Interviewer: The target is an Rrf2 family transcriptional regulator from the Patescibacteria group, and the binder is a small two-helix protein.
Target sequence: MLGLVSTREEYGLRLIIQLAKTYYDHQPVSLAEIGQKENLSVKYLEQIIMPFRQAHWLKSQRGRTGGYVMVKNPKKVSLKDVVKLLAAGNDFLVPCLDRHRGCPNGLERLCLSRKAWGKIQKNLEDSLVKINLAELIKQPNFRIP
Starting binder sequence: GDAVEELIEDLRSALPDALRLYDEEKENGSEENRKDRPSALRFIIKLIRLIKFLADIIDDDDQ

This is the structural model for those sequences.
């Protein structure tokens, strides 16, 4: 049977939206249960949520009903914040504007192509900050992987 | 719902400009643009995937 192909970033988006629901319903997300359902290892799922843990958005709960809950208010977490963390230290966007060694003598500030990409990036980021996680969990077809 | 649909439209409206810039850089490439083309393609792919993800979660056709 061919497995479903899903990007790490897509799993991260689905997981953080489910975790945002735990802020309101107080039902911890069990990575073990998700791993059994999706045929994914707990280790892999832990790696996916690690950026959110390092940002202090989550806490773990111990015990039989344990798992992860979100402690950061989902109304204060924009989609831009999520996408930035899921890039895992790489830019979601074109990074050329931030690299000095790749852009000699400041020509990158005058490079028309880089200015055009920078504008696209800014416009997208401005749109992404308008949507928070609380708005995403209200959508009718939200599903967990 | 309307806010997520508006976001999808904002994201979609950026795609033609990004594709045009990518195609222009590919055809007319400068020394600097050659370094940026793999990153630009990855950006476009990630943008398309994000648009699809958002469209999927608001789509009420699940038959």
């Amino acid at each position: 049977m061919l497995g479903l192909v899903s990007t790490r970033e897509e799993y991260g988006l689905r997981l953080i939206i489910q975790l945002a629901k735990t802020y309101y319903d107080h039902q911890p997300v069990s990575l073990a249960e998700i791993g059994q359902k999706e045929n994914l290892s707990v280790k892999y799922l832990e790696q996916i949520i690690m950026p959110f843990r390092q940002a202090h958005w989550l806490k773990s709960q111990r015990g039989r009903t344990g798992g992860y809950v979100m402690v950061k208010n989902p109304k204060k977490v924009s989609l831009k914040d999520v996408v930035k963390l899921l890039a895992a230290g790489n830019d979601f966007l074109v990074p050329c504007l931030d690299r000095h060694r790749g852009c000699p003598n400041g020509l990158e500030r005058l490079c028309l192509s880089r200015k055009a990409w920078g504008k696209i990036q800014k416009n997208l980021e401005d749109s992404l900050v308008k949507i928070n996680l609380a708005e995403l969990i209200k959508q009718p077809n939200f599903r967990i992987p | 719902g309307d806010a997520v649909e508006e976001l999808i439209e904002d994201l979609r409206s950026a795609l033609p400009d990004a594709l045009r810039l990518y195609d222009e850089e590919k055809e007319n490439g400068s020394e600097e643009n050659r370094k940026d083309r793999p990153s630009a393609l990855r950006f476009i792919i990630k943008l398309i995937r994000l648009i699809k993800f958002l469209a999927d979660i608001i789509d009420d056709d699940d038959q």
Every structure and every effect on binding discussed here is a computer prediction, not a laboratory measurement.

Interviewer: Take the starting design as the parent sequence. How is predicted binding affected by I58->V, near the end of the binder's second helix?

Designer: Positively, according to the model. I58 packs on the target's Q139, and V58 still does. Around it, the binder's D56 gains a backbone hydrogen bond to the target's N141 and I57 packs on that same residue, while D59 gives up its own backbone bond there. Valine is slightly smaller, which may let this end of the helix settle differently, but the contacts only hint at a reason. V58 is carried forward into the parent sequence.

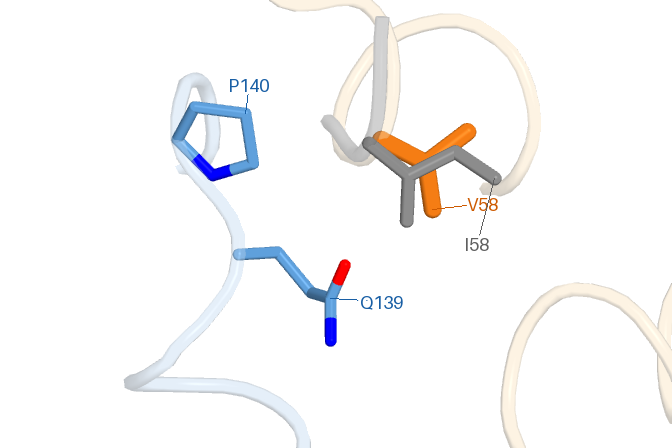
The edit I58->V beside target residues Q139 and P140, with the old side chain in gray, the new one in orange and the target in blue. The close-ups each come from a single predicted structure, whose polar contacts are dashed; the discussion ignores those that don't recur across predictions.

Interviewer: True or false: compared with the parent sequence, V4->Y + F53->I + L54->M changes predicted binding very little.

Designer: False; binding is predicted to deteriorate badly. In the parent, V4 on helix 1 packs on the target's Q139. On helix 2, F53 lies against E10, L13, R14 and I17 of the target, and L54 against its L79. The mutant can't be placed on the target with any confidence, so there are no new contacts to compare. Tyrosine is much bulkier than valine, which may be a problem at position 4, but the three edits came together and none can be singled out. The parent sequence is unchanged.

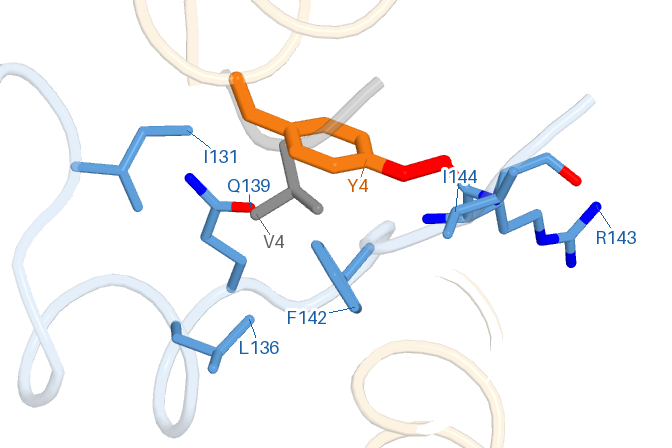
The edit V4->Y near target residues I131, L136, Q139, F142, R143 and I144.

Interviewer: Is the E25->D + D36->E + F53->N mutant predicted to be a weaker or stronger partner for the target?

Designer: Weaker, it appears, and by a wide margin. On helix 1, E25 hydrogen-bonds to the target's S113 and W117; the shorter D25 keeps only the bond to S113. On helix 2, D36 has no steady target contact, and E36 does little more than graze C96. N53 still packs on the target's L13 and hydrogen-bonds to R14 and to the backbone of E10, but its own packing on I17 is gone. The binder's D56 and I57 also lose their backbone bonds to N141. A small polar side chain probably suits the greasy L13 and I17 less well than phenylalanine, though the other two edits may share the blame. None is kept.

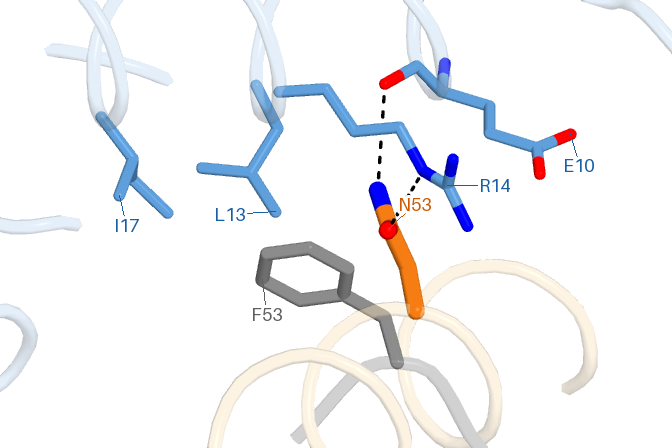
The edit F53->N near target residues E10, L13, R14 and I17.

Interviewer: How is predicted binding affected by L21->R, on helix 1?

Designer: Negatively, and severely. Here one edit stands alone, so the predicted loss belongs to it. L21 packs on the target's A116 and W117, and R21 still touches both. What changes is the character of the side chain: a positive charge now sits against a largely greasy surface, and that likely costs more than the remaining contact returns. Leucine stays in the parent sequence.

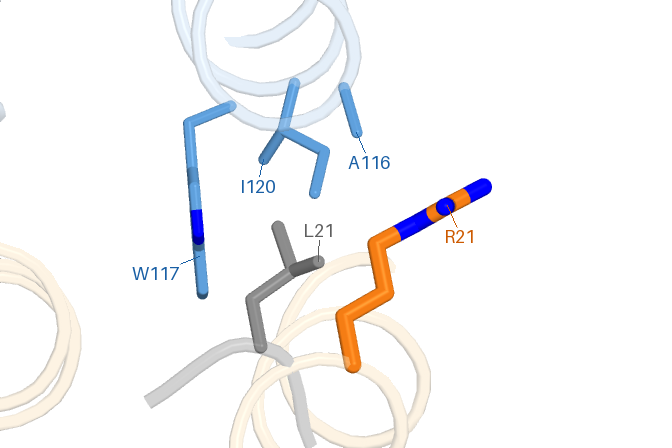
The edit L21->R near target residues A116, W117 and I120.

Interviewer: True or false: L21->V + F43->Y + I44->V leaves predicted binding about where the parent sequence has it.

Designer: False; the model expects much poorer binding. All three residues serve the same patch of the target. L21 packs on A116 and W117, F43 on L93, W117, I120 and L124, and I44 on W117. With the edits in place, the model finds no binding position it trusts. The two valines are smaller and the tyrosine brings a polar hydroxyl to greasy surroundings, so each could plausibly hurt. Which one does, this mutant can't say. The parent sequence stands.

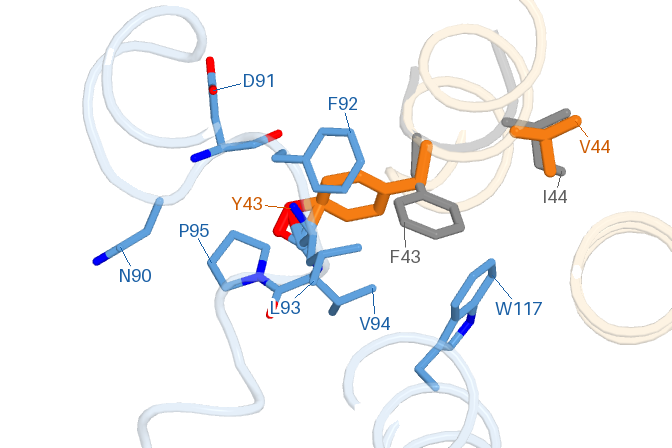
The edits F43->Y and I44->V near target residues N90, D91, F92, L93, V94, P95 and W117.

Interviewer: Does the D10->N + R49->K + L54->K mutant look like a weaker or stronger partner for the target?

Designer: Much weaker, by prediction. D10 on helix 1 hydrogen-bonds to the target's S127. On helix 2, R49 packs on L4 and T7, and L54 on L79. The mutant has no reliable predicted position on the target, so what replaces those contacts is unknown. Lysine at 54 would set a charge against the greasy L79, a likely mismatch, but the edits at 10 and 49 can't be cleared. All three are dropped.

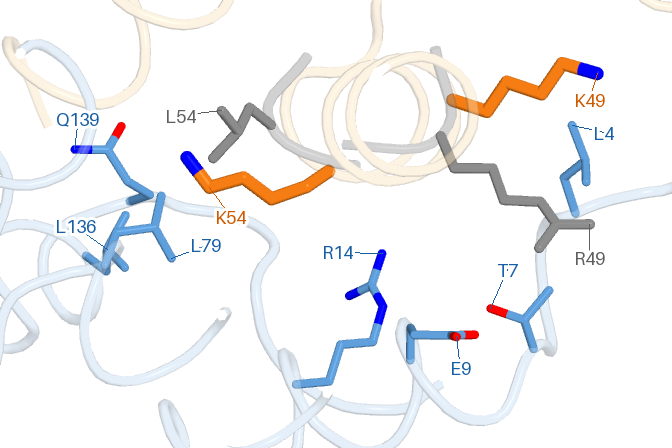
The edits L54->K and R49->K, laid onto the earlier design's pose, near target residues L4, T7, E9, R14, L79, L136 and Q139.

Interviewer: How is predicted binding affected by D17->I + R49->L + D59->L?

Designer: Negatively again, by a large amount. D17 on helix 1 only brushes the target's I120, and D59, in the tail after helix 2, only brushes P140 and N141. R49 packs on L4 and T7. Each edit trades a charged side chain for a greasy one, and the prediction no longer settles on a convincing complex. At 17 and 59 there was little target contact for a greasy chain to build on, which may be part of the trouble. The effects can't be separated, and the parent sequence keeps its charges.

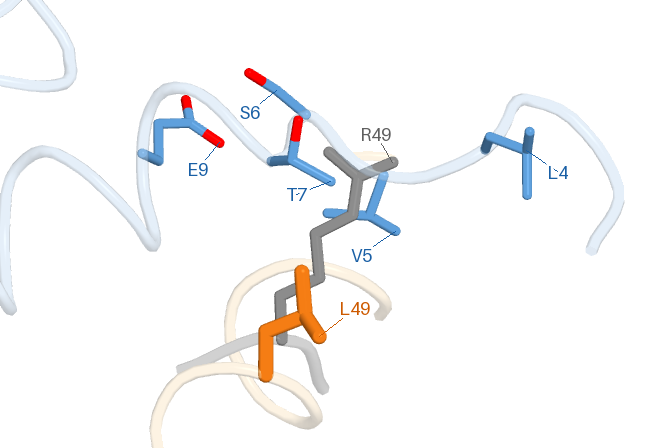
The edit R49->L near target residues L4, V5, S6, T7 and E9.

Interviewer: True or false: A3->P + D10->E + E25->M makes very little difference to predicted binding.

Designer: False; binding is predicted to improve. All three edits are on helix 1. P3 brushes the target's I131 just as A3 did. E10 keeps the hydrogen bond to S127 and adds a salt bridge with K130. M25 gives up E25's hydrogen bonds to S113 and W117 but still packs on W117. Elsewhere, the binder's V4 now packs on L136 and its D36 forms a salt bridge with R114. The clearest candidate for the gain is E10, whose longer acidic side chain can pair with the positive K130, though the edits weren't tested apart. All three join V58 in the parent sequence.

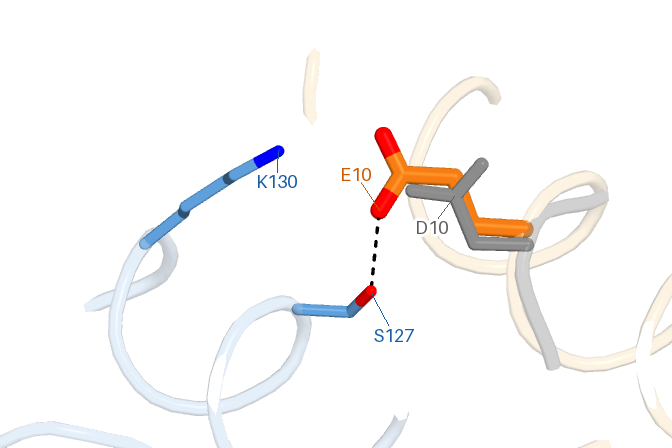
The edit D10->E near target residues S127 and K130.

Interviewer: Is the D2->N mutant predicted to be a weaker or stronger partner?

Designer: Apparently neither. D2 sits in the loop before helix 1 and barely reaches the target's Q139. N2 makes a hydrogen bond to that residue, yet the predicted binding hardly moves. One added polar contact at the end of the chain may simply be worth little. Aspartate stays.

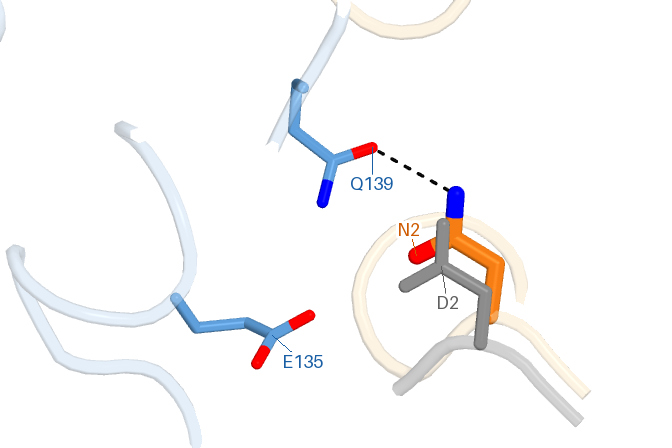
The edit D2->N near target residues E135 and Q139.

Interviewer: How is predicted binding affected by L11->M + L21->W + V58->Y?

Designer: Very negatively. L11 and L21 on helix 1 pack on the target's L128 and on its A116 and W117 respectively, while V58 on helix 2 packs on Q139. The model can't dock this mutant convincingly, so the new contacts are unknown. Tryptophan and tyrosine are both far larger than what they replace, and crowding is a reasonable suspicion, but no single edit can be held responsible. The parent sequence is untouched.

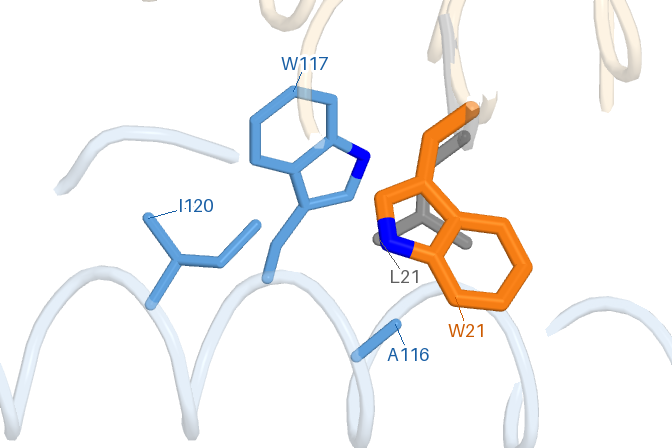
The edit L21->W near target residues A116, W117 and I120.

Interviewer: True or false: L7->I + A18->E + I45->Q changes predicted binding very little.

Designer: False; a steep loss is predicted. L7 on helix 1 packs on the target's S127, L128 and I131, and A18, further along, packs on W117. I45 on helix 2 has no steady target contact. Once more there is no trustworthy predicted complex to inspect. Glutamate at 18 would bring a charge and more bulk to a spot where a small alanine meets W117, a plausible cause, but it shares the mutant with two other edits. None is carried forward.

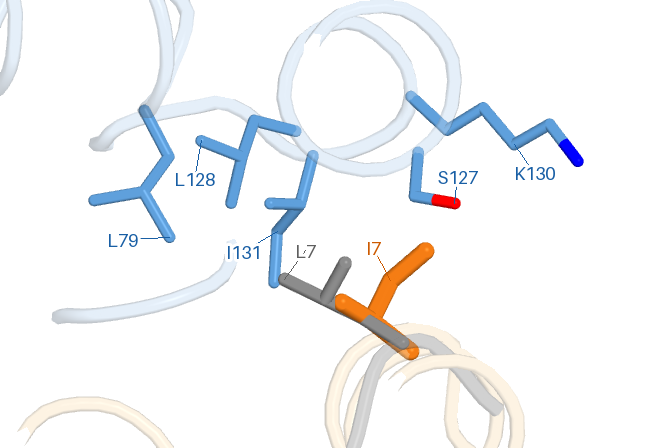
The edit L7->I near target residues L79, S127, L128, K130 and I131.

Interviewer: Does S39->A, early in helix 2, make a weaker or stronger partner for the target?

Designer: Apparently neither; the model puts it level with the parent sequence. S39 brushes the target's V94, and A39 brushes P95 instead. Both side chains are small and neither is much engaged, so a flat result is no surprise. Serine remains.

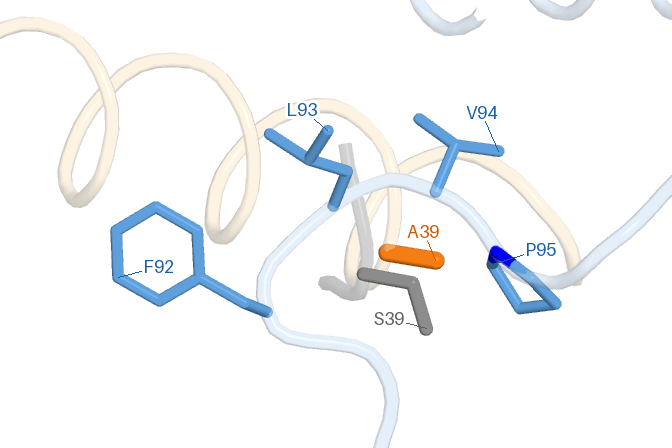
The edit S39->A near target residues F92, L93, V94 and P95.

Interviewer: How is predicted binding affected by E10->G + A18->G + K46->S?

Designer: Negatively, a plain loss though not among the most severe. G10 has no steady target contact, so the hydrogen bond to S127 and the salt bridge with K130 both go. G18 only skims W117 and I120, where A18 packed on W117. On helix 2, K46 had salt bridges with the target's E9 and D91; S46 instead packs on L2 and hydrogen-bonds to its backbone. Losing charge pairs at both 10 and 46 probably matters, but the shares can't be divided. The parent sequence keeps all three original residues.

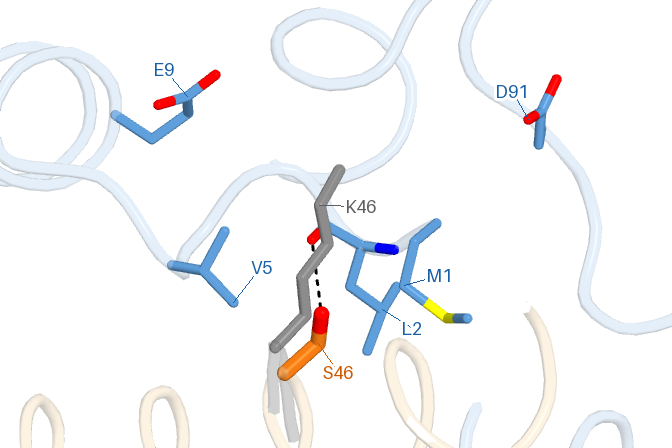
The edit K46->S near target residues M1, L2, V5, E9 and D91.

Interviewer: True or false: V58->T leaves predicted binding much as it was.

Designer: True, as far as the model can tell. V58 packs on the target's Q139 and so does T58. The two side chains are nearly the same size, and the extra polarity of threonine seems to matter little beside a polar glutamine. With no predicted gain, valine stays.

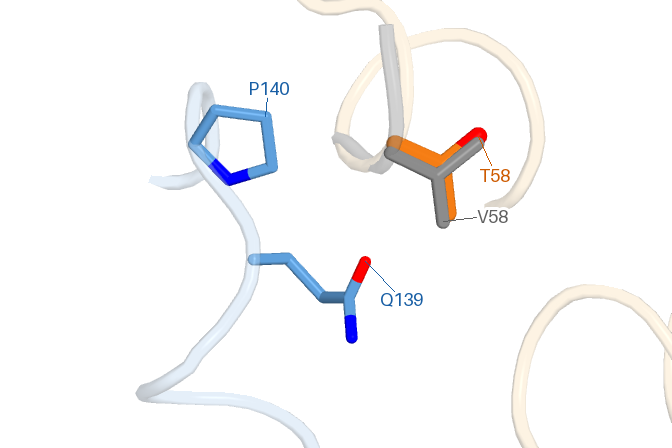
The edit V58->T near target residues Q139 and P140.

Interviewer: Is the A40->L + I44->V + D61->Y mutant a weaker or stronger partner, by prediction?

Designer: Weaker, and by a great deal. On helix 2, L40 packs on the target's V94 as well as W117, where A40 met only W117. But V44 merely skims W117, which I44 packed on, and the binder's M25 shifts from W117 to S113. Y61, in the tail, just touches N141, where D61 had no steady contact. The larger leucine may be crowding its neighbors around W117, but that is a guess across three joint edits. The parent sequence holds.

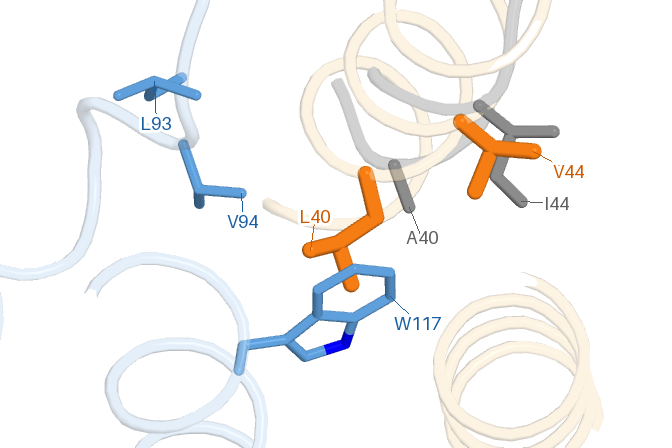
The edits A40->L and I44->V near target residues L93, V94 and W117.

Interviewer: How is predicted binding affected by A14->I + P38->E + I57->L?

Designer: Positively. On helix 1, A14 packs on the target's L124, and the larger I14 reaches N123 too. On helix 2, position 38 has no steady target contact before or after. L57 packs on L136, Q139 and F142 and keeps the backbone pairing with N141, though it gives up I57's packing on N141. The binder's N28 also comes to pack on R109, while L47 loses L124. More greasy surface at 14 is a likely contributor, but the edits arrived together. I14, E38 and L57 all enter the parent sequence.

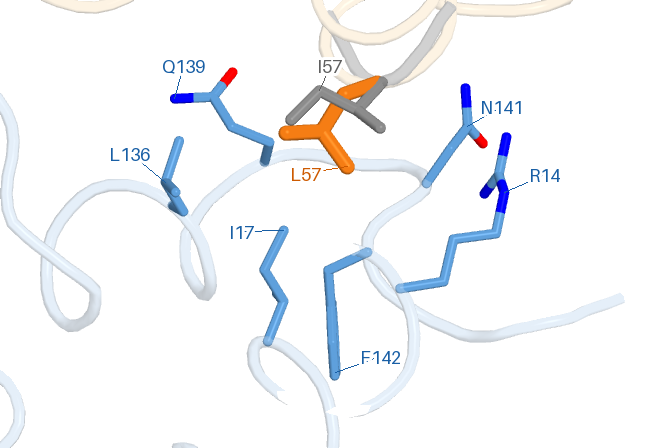
The edit I57->L near target residues R14, I17, L136, Q139, N141 and F142.

Interviewer: True or false: R49->E, on helix 2, changes predicted binding very little.

Designer: True. It reverses a charge, yet the prediction barely responds. In the current parent sequence R49 has no steady target contact, and E49 has none either, which probably explains the indifference. Arginine is kept.

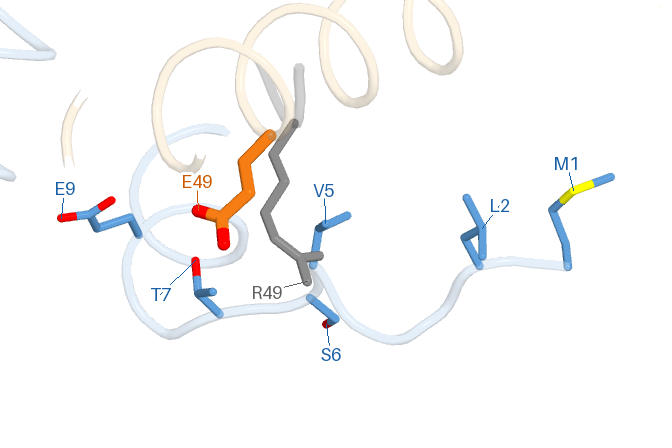
The edit R49->E near target residues M1, L2, V5, S6, T7 and E9.

Interviewer: Is the M25->W + N33->L + D36->E mutant predicted to be weaker or stronger?

Designer: Weaker, by a plain margin. The contacts don't show why. W25 packs on the target's S113 as well as W117, and L33, in the loop between the helices, packs on L110, which N33 only brushed. E36 keeps D36's salt bridge with R114 but not its packing there. More contact on paper doesn't guarantee better predicted binding. All three edits are left out.

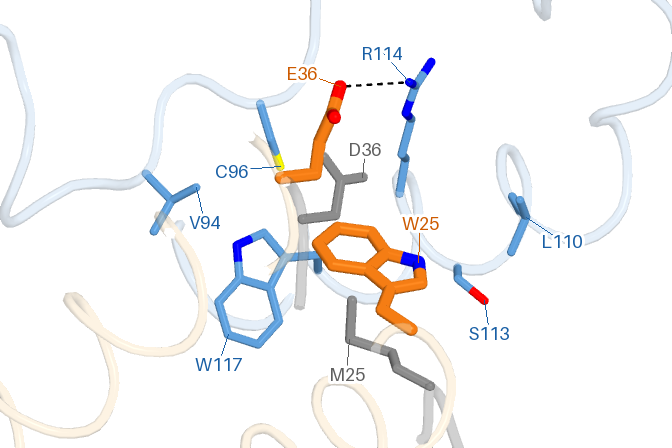
The edits M25->W and D36->E near target residues V94, C96, L110, S113, R114 and W117.

Interviewer: And F53->V on its own: how is predicted binding affected?

Designer: It isn't, really. F53 packs on the target's L13, R14 and I17; V53 packs on E10, L13 and R14. Nearby, the binder's R49 picks up E10, and L57 trades L136 for R14. Valine is smaller but still greasy, which may be enough for this spot. Phenylalanine stays, since nothing is gained.

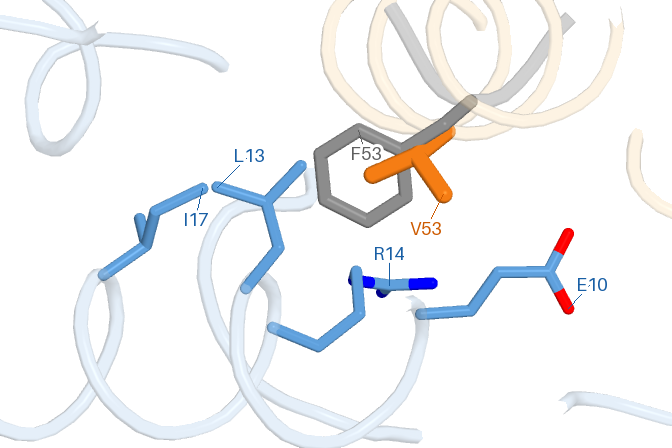
The edit F53->V near target residues E10, L13, R14 and I17.

Interviewer: Which design is the overall best, then?

Designer: The parent sequence as it now stands, with A3->P, D10->E, A14->I, E25->M, P38->E, I57->L and I58->V relative to the start. It is predicted to bind far better than the starting design, though whether it binds at all remains untested.
Final binder sequence: GDPVEELIEELRSILPDALRLYDEMKENGSEENRKDRESALRFIIKLIRLIKFLADLVDDDDQ

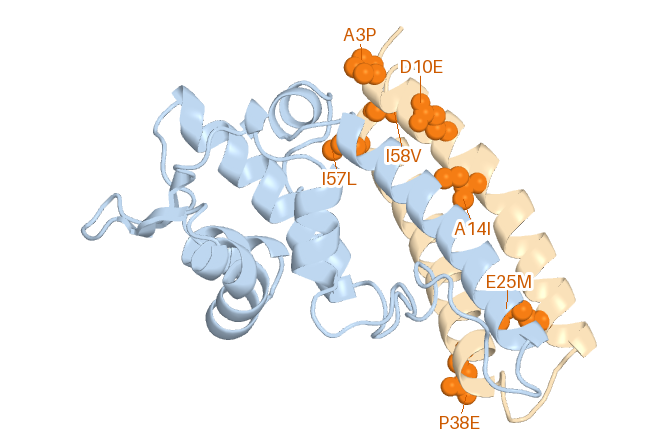
The whole final complex, with the target in pale blue, the binder in pale orange and the side chains that differ from the start as orange spheres.

Interviewer: What does this target want from a binder?

Designer: The predictions favor a greasy core with charges placed around it. The core centers on the target's W117, I120 and L124, met by the binder's L21, F43 and I44, with A18 and A40 close in. Position 21 should stay greasy: arginine there, tested alone, is predicted to be very costly. Keeping 18 and 40 small looks prudent, but the evidence comes from combined edits.

Further along helix 1, L7 packs on L128 and I131, and isoleucine at 14 accompanies a predicted gain. On helix 2, position 53 faces L13 and I17 and accepts phenylalanine or valine; asparagine appears only in a poor combination. L54 meets L79, and both mutants that change it do badly, though never by that edit alone. L57 covers L136 and F142, while its backbone pairs with N141.

For charges, put an acid at 10 for S127 and K130, with glutamate looking better than aspartate, keep lysine at 46 for E9, and keep aspartate at 36 for R114. Methionine at 25 sits well on W117, and tryptophan there was part of a weaker mutant.

Positions 2, 39 and 58 tolerate the modest single swaps tried, and 49 even accepts a reversed charge. The things to avoid are a charge pressed against the W117 patch, probably oversized side chains in its tight spots, and the assumption that more contacts always mean better predicted binding.